# Nanobody variants against a DUF2007 domain protein

The target is a DUF2007 domain-containing protein from Acidobacteriota. Its binding site spans a set of beta strands, a neighbouring helix and a largely hydrophobic loop. All structures and binding effects here come from computer models of the interface, with nothing measured.

Target sequence: MKSLDLIAVSTFRSTADARMAKGILDEAGIESMIRSDNAGGMYPAIAGADLLVRAEDGERAAHALQRRHHRSQRQ

Starting nanobody (VHH) sequence: QWQLVESGGGLVQAGGSLRLSCTASGFSFMVYYMGWYRQTAGNEREWVAFIDIASGTIYADSVEGRFTISRDNAKNTVYLQMNSLKPEDTAVYYCAAITITLSAGGVEEYWGQGTPVTVSS

The two are predicted to dock like this:
């Protein structure tokens, strides 16, 4: 299986935030990987980290992150 | 056959507001980062805002606090709410859909045709 099957689901300004989001995916049983990246993509070099999942998990991962984020902020 | 169609551009006085829309068809909108870019005559296209597939948002410094990007996955539409507009915001605004992958080649992108915005002083 090639790394071409991984897509970014969310981008964070810090690795600490990416690790928190990865924890949410871990609880949902979704494998994920953090990649720290730089400028040169579709947006300026904002120091940050991408959270990547298998392409087939993209929608499920996005929903898990949205629900956890909103609930955490609303408490 | 995929398609991105922007709308909502126009002429507005400084201090005013506009809302741009970009509607996608022909692909699974849910799994794409969506973004807005703008271009002025004689200059390179500049990034304005991004929204990831989990609805996390990132803005260029020049627009943060004034512009808000959002998405409605049920309507396959991304929006850019532009408030407190300034003459330097005058540009053609482009919608983009991208995937960011781990492998070489890394980014696949699709572009709309652009919608012009003019902010008069």
């Amino acid at each position: 299986m090639k790394s071409l099957d991984l897509i970014a689901v969310s981008t964070f300004r810090s690795t600490a935030d990416a690790r928190m989001a990865k924890g949410i995916l871990d609880e949902a049983g979704i494998e994920s990987m953090i990649r720290s990246d730089n400028a040169g993509g579709m947006y300026p070099a904002i120091a940050g980290a991408d959270l990547l999942v298998r392409a087939e998990d993209g929608e499920r991962a996005a929903h898990a992150l949205q629900r956890r984020h909103h609930r955490s902020q609303r408490q | 056959q995929w398609q991105l169609v922007e709308s909502g551009g126009g002429l507005v006085q400084a201090g005013g507001s506009l809302r741009l829309s970009c509607t996608a068809s022909g692909f699974s909108f849910m799994v794409y980062y969506m973004g807005w870019y703008r271009q002025t005559a004689g200059n390179e296209r500049e990034w304005v805002a991004f929204i990831d597939i989990a609805s996390g948002t990132i803005y260029a410094d020049s627009v943060e606090g004034r512009f808000t990007i959002s998405r409605d996955n049920a309507k396959n539409t991304v929006y850019l709410q532009m408030n407190s507009l300034k003459p330097e915001d005058t540009a053609v605004y482009y919608c983009a859909a991208i995937t960011i992958t781990l492998s070489a080649g890394g980014v696949e992108e699709y572009w709309g045709q652009g919608t012009p915005v003019t902010v008069s002083s």

Numbering is sequential along each chain, without an antibody scheme. At the start, binder Tyr33 in CDR1 lies over the target strand from Ala8 to Thr11, while CDR2 and CDR3 hydrogen-bond to that strand's backbone. CDR1 and CDR2 also reach the helix, and framework residues Trp47 and Phe50 meet the target loop. Each candidate is built on the running best, initially this sequence, and compared with it.

1. M30S is predicted to weaken binding greatly. Binder Met30, in CDR1, rests against Glu59 on the target helix. Serine is much shorter and more polar, but the variant cannot be placed reliably, so it is unclear whether that contact explains the drop. Methionine stays.

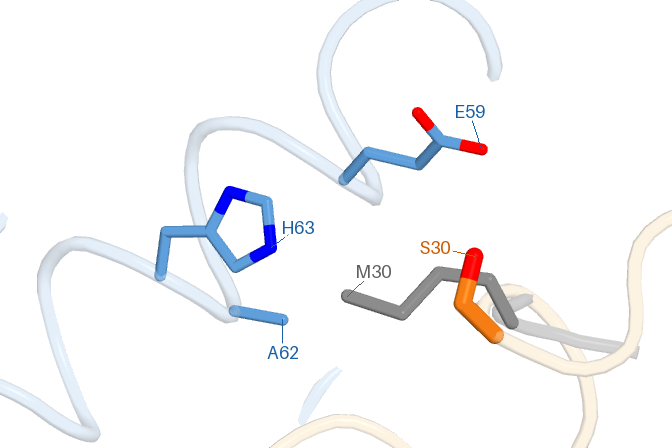
M30S laid onto the earlier pose near target Glu59, Ala62 and His63, with the old side chain gray, the new one orange and target residues blue. Dashes in these pictures mark polar contacts in a single prediction; only those that persist from model to model count as bonds in the text.

2. T99R leaves predicted binding about the same. Binder Thr99, in CDR3, has no consistent partner, whereas arginine is long enough to reach target Ile7. That hydrophobic neighbour offers nothing to the charge, which may be why the contact adds little. The mutation is not kept.

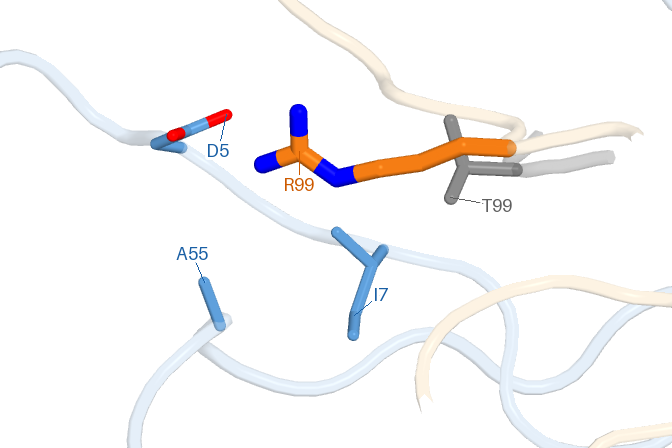
T99R with target Asp5, Ile7 and Ala55.

3. I98Y+T101E, both in CDR3, is predicted to weaken binding sharply. Binder Ile98 has no steady contact at this stage, and Thr101 hydrogen-bonds through its backbone to target Arg35. A glutamate near an arginine might look attractive, but a backbone bond says little about where the side chain points. No dependable pose emerges, neither mutation can be singled out, and both are dropped.

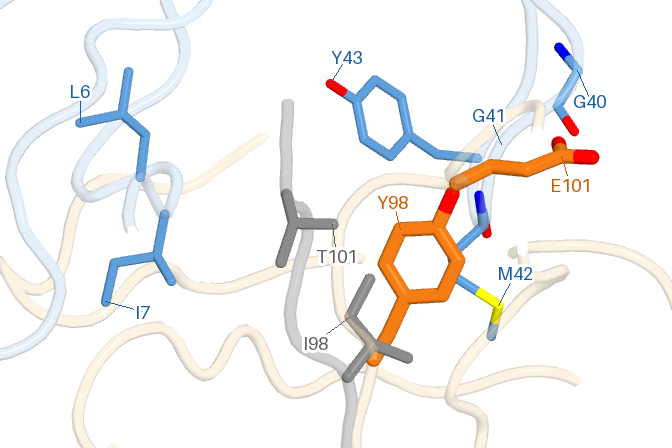
I98Y+T101E laid onto the earlier pose, with target Leu6, Ile7, Met42 and Tyr43.

4. I53W+I98T is also predicted to weaken binding greatly. Binder Ile53, in CDR2, pairs its backbone with target Val9 and fits its side chain against Val9 and Gly58, where strand meets helix. Tryptophan is plausibly too large there, though the pose is uncertain and the change at binder position 98 may contribute. Neither is kept.

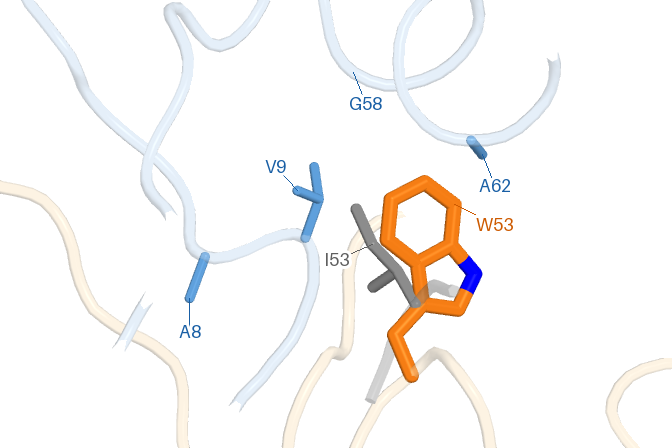
I53W with target Ala8, Val9, Gly58 and Ala62.

5. I100G is predicted to weaken binding. Binder Ile100, in CDR3, both touches target Ala8 and hydrogen-bonds to it, backbone to backbone. Glycine could in principle keep the bond, but it removes the side chain and probably loosens the loop. The variant has no well-defined placement and is set aside.

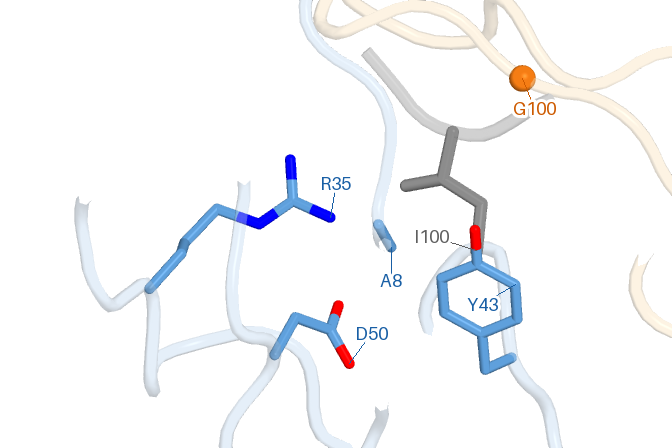
I100G with target Ala8, Arg35, Tyr43 and Asp50.

6. With I53Y, binding is predicted to weaken severely. Isoleucine's fit against target Val9 and Gly58 gives way to an unresolved pose. This time binder position 53 alone is responsible, which suggests that an aromatic ring suits this junction poorly. Isoleucine remains.

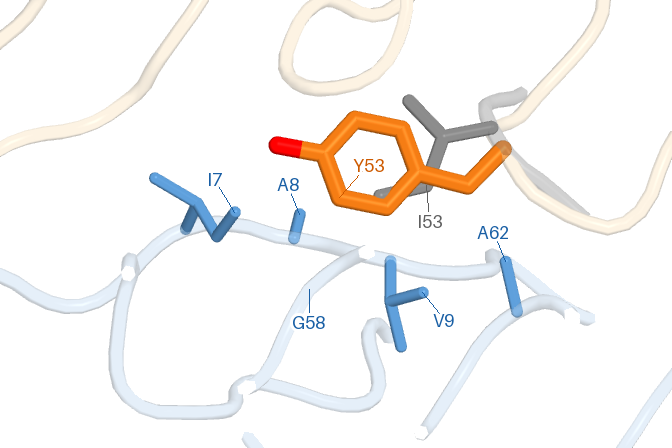
I53Y with target Ile7, Val9, Gly58 and Ala62.

7. I53L+S103Y is predicted to weaken binding greatly. Leucine has the same size as binder Ile53 but branches farther from the backbone, while tyrosine adds bulk where Ser103 of CDR3 touches target Leu4. Shape may matter as well as size at position 53, but without a reliable pose or separate variants either mutation could be responsible. Both are discarded.

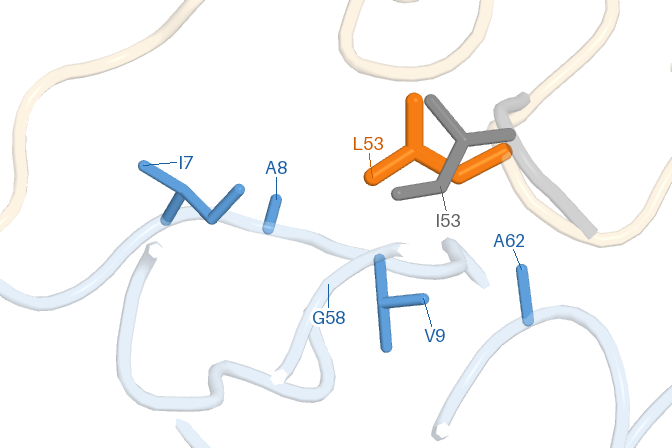
I53L laid onto the earlier pose, with target Val9, Gly58 and Ala62.

8. L102F is predicted to weaken binding. Binder Leu102, in CDR3, nestles against target Leu6, Met33 and Arg35, and its backbone hydrogen-bonds to Leu6 and Arg35. A rigid ring may disturb this arrangement despite being hydrophobic, although the variant's position is too uncertain to confirm that. Leucine stays.

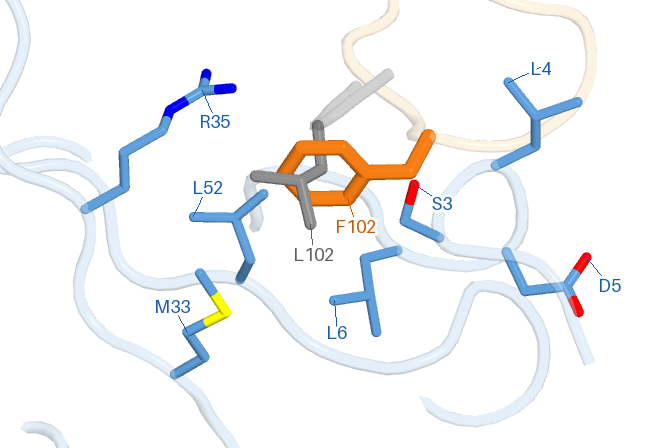
L102F laid onto the earlier pose, with target Leu6, Met33, Arg35 and Leu52.

9. V31L is predicted to strengthen binding. Binder Val31, in CDR1, makes no steady contact, but the longer leucine reaches Gly58 on the target helix. Glycine leaves the helix backbone exposed, and covering it with a nonpolar side chain apparently outweighs the lost contact between binder Ser103 and target Leu4. This candidate becomes the running best.

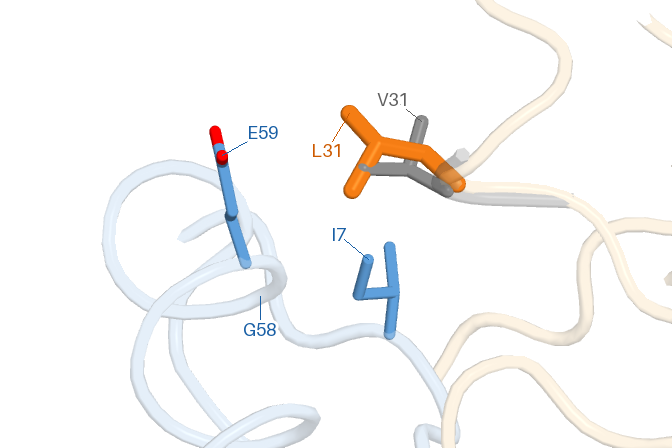
V31L with target Ile7, Gly58 and Glu59.

10. M30S, now alongside binder Leu31, is again predicted to weaken binding greatly. Methionine still lies against target Glu59 in the running best, and the serine variant again lacks a trustworthy pose. The neighbouring leucine does not compensate, so Met30 is retained.

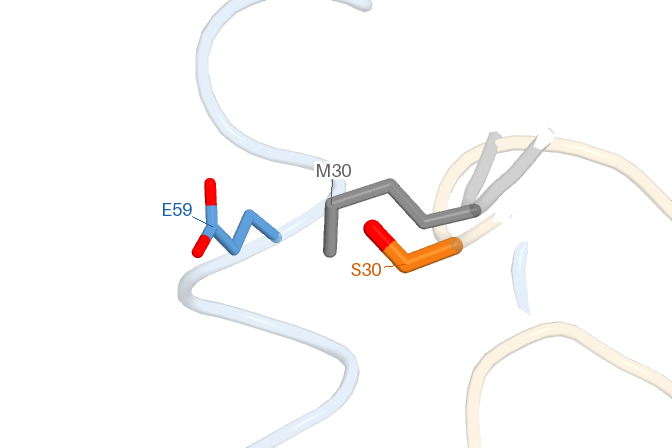
M30S laid onto the earlier pose beside target Glu59.

11. I58Y+I98S makes little difference to predicted binding. In CDR2, Tyr58 keeps isoleucine's contact with target Thr11, adds a hydrogen bond to its backbone and reaches target Arg13. However, Ser98 gives up the contact that binder Ile98 now has with target Met42, and binder Tyr59 loses its backbone bond to Arg13. Gains and losses may cancel, and the pair is not adopted.

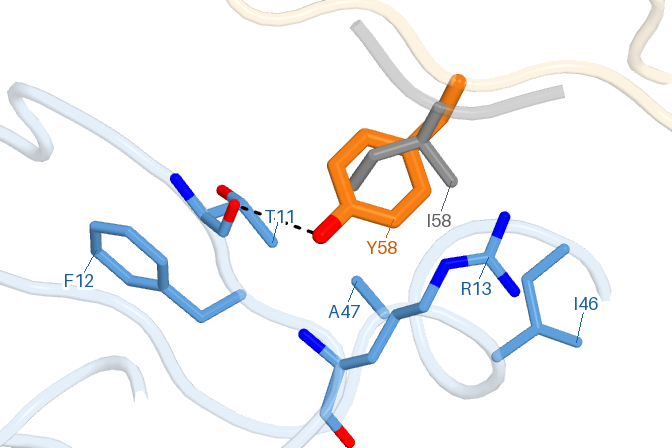
I58Y with target Thr11, Arg13 and Ile46.

12. I53F is predicted to weaken binding sharply. Binder Ile53 sits against target Val9 with their backbones paired, whereas the phenylalanine variant finds no convincing position. Since tyrosine behaves similarly, the likely problem is the ring itself, with or without a hydroxyl. The running best is unchanged.

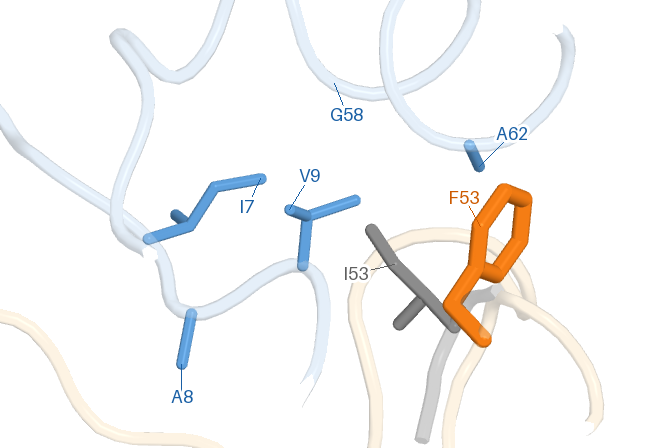
I53F with target Ala8, Val9, Gly58 and Ala62.

13. For Y33I+D52N, binding is predicted to weaken greatly. Binder Tyr33 covers target Ala8 through Thr11, and both it and binder Asp52 hydrogen-bond to Ser10 and Thr11. Isoleucine lacks the ring and hydroxyl, while asparagine removes a charge and swaps an acceptor for a donor. Either could upset this network, and the pose is too doubtful to say which. Both are dropped.

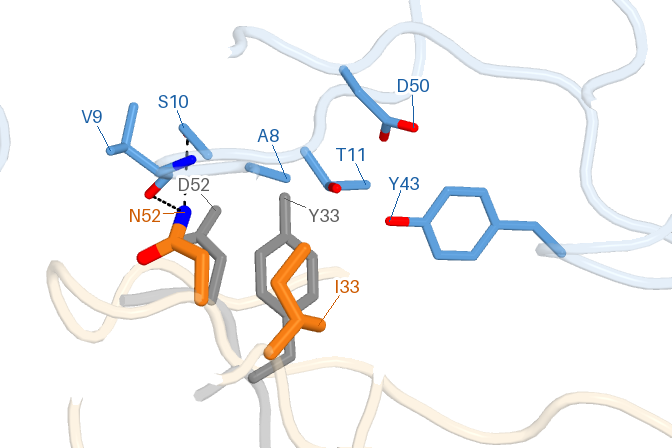
Y33I+D52N with target Ala8, Val9, Ser10 and Thr11.

14. I58H is predicted to strengthen binding. Where binder Ile58 simply touches target Thr11, histidine hydrogen-bonds to its backbone, although binder Tyr59 loses its bond to target Arg13. Satisfying a polar group on the strand may explain the gain. Tyrosine makes such a bond without net benefit in candidate 11, but it is larger and comes with I98S. His58 joins Leu31 in the running best.

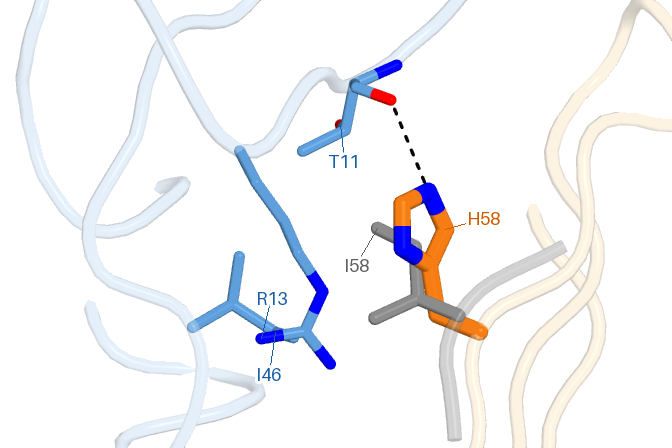
I58H with target Thr11, Arg13 and Ile46.

15. M30S, on this new background, leaves predicted binding essentially unchanged. Serine replaces methionine's packing against target Glu59 with a hydrogen bond, and binder His58 gains contact with target Ile46. Perhaps His58 steadies the complex enough to make methionine dispensable, so the cost of a mutation depends on the rest of the interface. With no gain, Met30 stays.

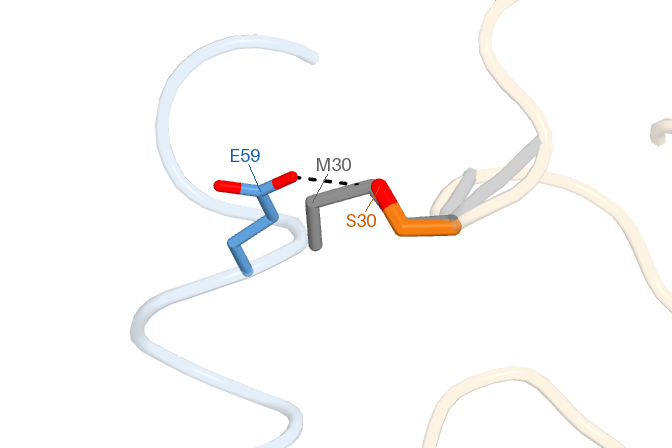
M30S with target Glu59.

16. Y33S is predicted to weaken binding severely. Serine only grazes target Ala8, losing tyrosine's broad coverage and hydrogen bonds. The backbone bonds from binder Ile53 and Ile100 to the strand also disappear, as does binder Leu31's contact with the helix, and new packing elsewhere does not compensate. Tyr33 seems to hold the surrounding loops in register on the target, and it is retained.

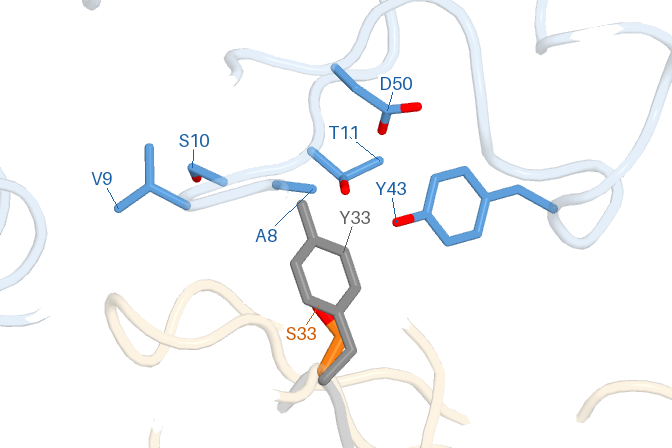
Y33S with target Ala8, Val9, Ser10 and Thr11.

17. L31Y+Y33I is predicted to weaken binding greatly. Binder Tyr31 meets target Ile7 instead of Gly58, and binder Ile33 keeps only a nonpolar contact with target Thr11. Contacts appear elsewhere, but the framework loses packing against target Tyr43 and Ile46, and binder Ser55 loses its bond to target Gln66. Given Y33S, removing Tyr33 probably contributes, though L31Y is not tested alone. Neither is kept.

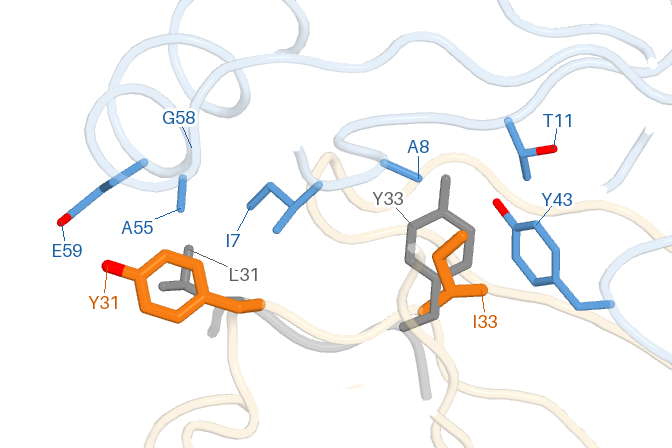
L31Y+Y33I with target Ile7, Thr11, Tyr43 and Gly58.

18. I100R+T101S is predicted to strengthen binding. Binder Arg100 preserves the backbone bond and packing with target Ala8, and trades isoleucine's contacts with target Ala39 and Tyr43 for salt bridges to Asp37 and Asp50. These appear to outweigh the nearby positive charge of target Arg35 and a lost bond from binder Tyr37 to target Met42. Binder Ser101 keeps threonine's backbone bond to Arg35. The contacts point to arginine as the likelier cause, but its effect is not isolated. Both mutations enter the running best.

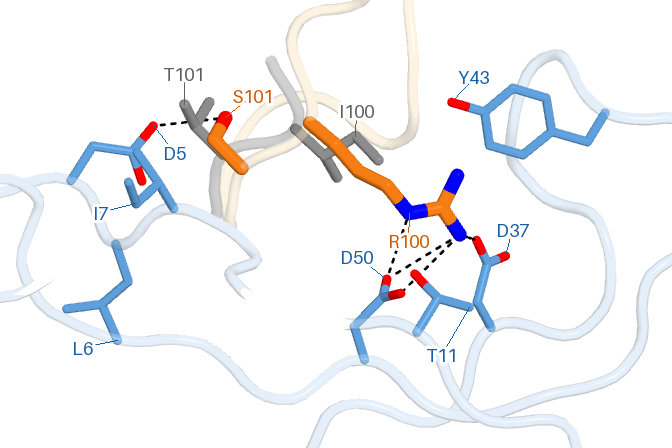
I100R+T101S with target Leu6, Asp37, Tyr43 and Asp50.

19. S55D is predicted to weaken binding. In CDR2, aspartate keeps serine's hydrogen bond to target Gln66 and adds packing there. Yet binder Ala54 loses its backbone bond to Gln66, and binder His58 and Arg100 lose packing against target Thr11 and Asp50, respectively. The larger, charged side chain may shift how the nanobody sits, and serine stays.

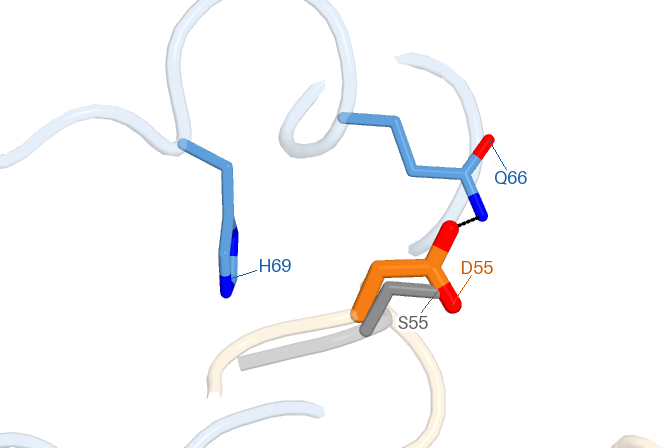
S55D with target Gln66 and His69.

The best design in the series is candidate 18, which carries V31L+I58H+I100R+T101S. It is predicted to bind far more strongly than the start, with moderate confidence in its modelled interface.

Final sequence: QWQLVESGGGLVQAGGSLRLSCTASGFSFMLYYMGWYRQTAGNEREWVAFIDIASGTHYADSVEGRFTISRDNAKNTVYLQMNSLKPEDTAVYYCAAITRSLSAGGVEEYWGQGTPVTVSS

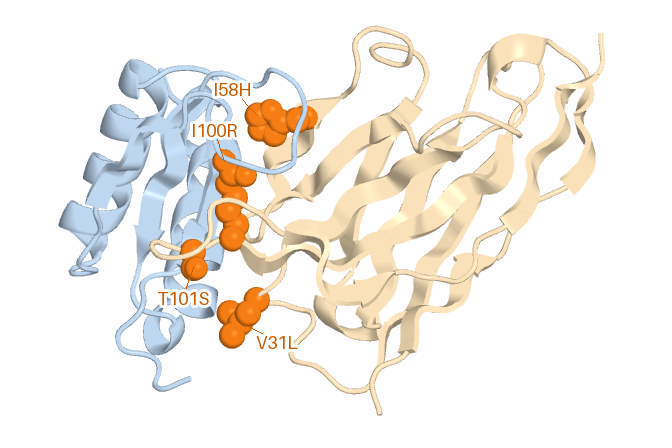
The whole final complex, with the target pale blue, the binder pale orange and side chains that differ from the start as orange spheres.

The predictions favor a binder organized around the target strand from Ala8 to Thr11. Binder Tyr33 covers it with a ring and hydroxyl, Asp52 and His58 supply polar partners, and positions 53, 54 and 100 pair with its backbone. Around that core, the favored binder side chains are leucine at 31 to reach the helix, isoleucine at 53, a small neutral serine at 55 and leucine at 102. Arginine at 100, tested together with serine at 101, complements target Asp37 and Asp50, while binder Trp47, Phe50 and Ile98 cover the hydrophobic loop.

The same predictions argue against replacing binder Tyr33, and against aromatic rings at 53, phenylalanine at 102, glycine at 100 and aspartate at 55. Methionine is the safer choice at 30, since serine is tolerated only in the background containing His58.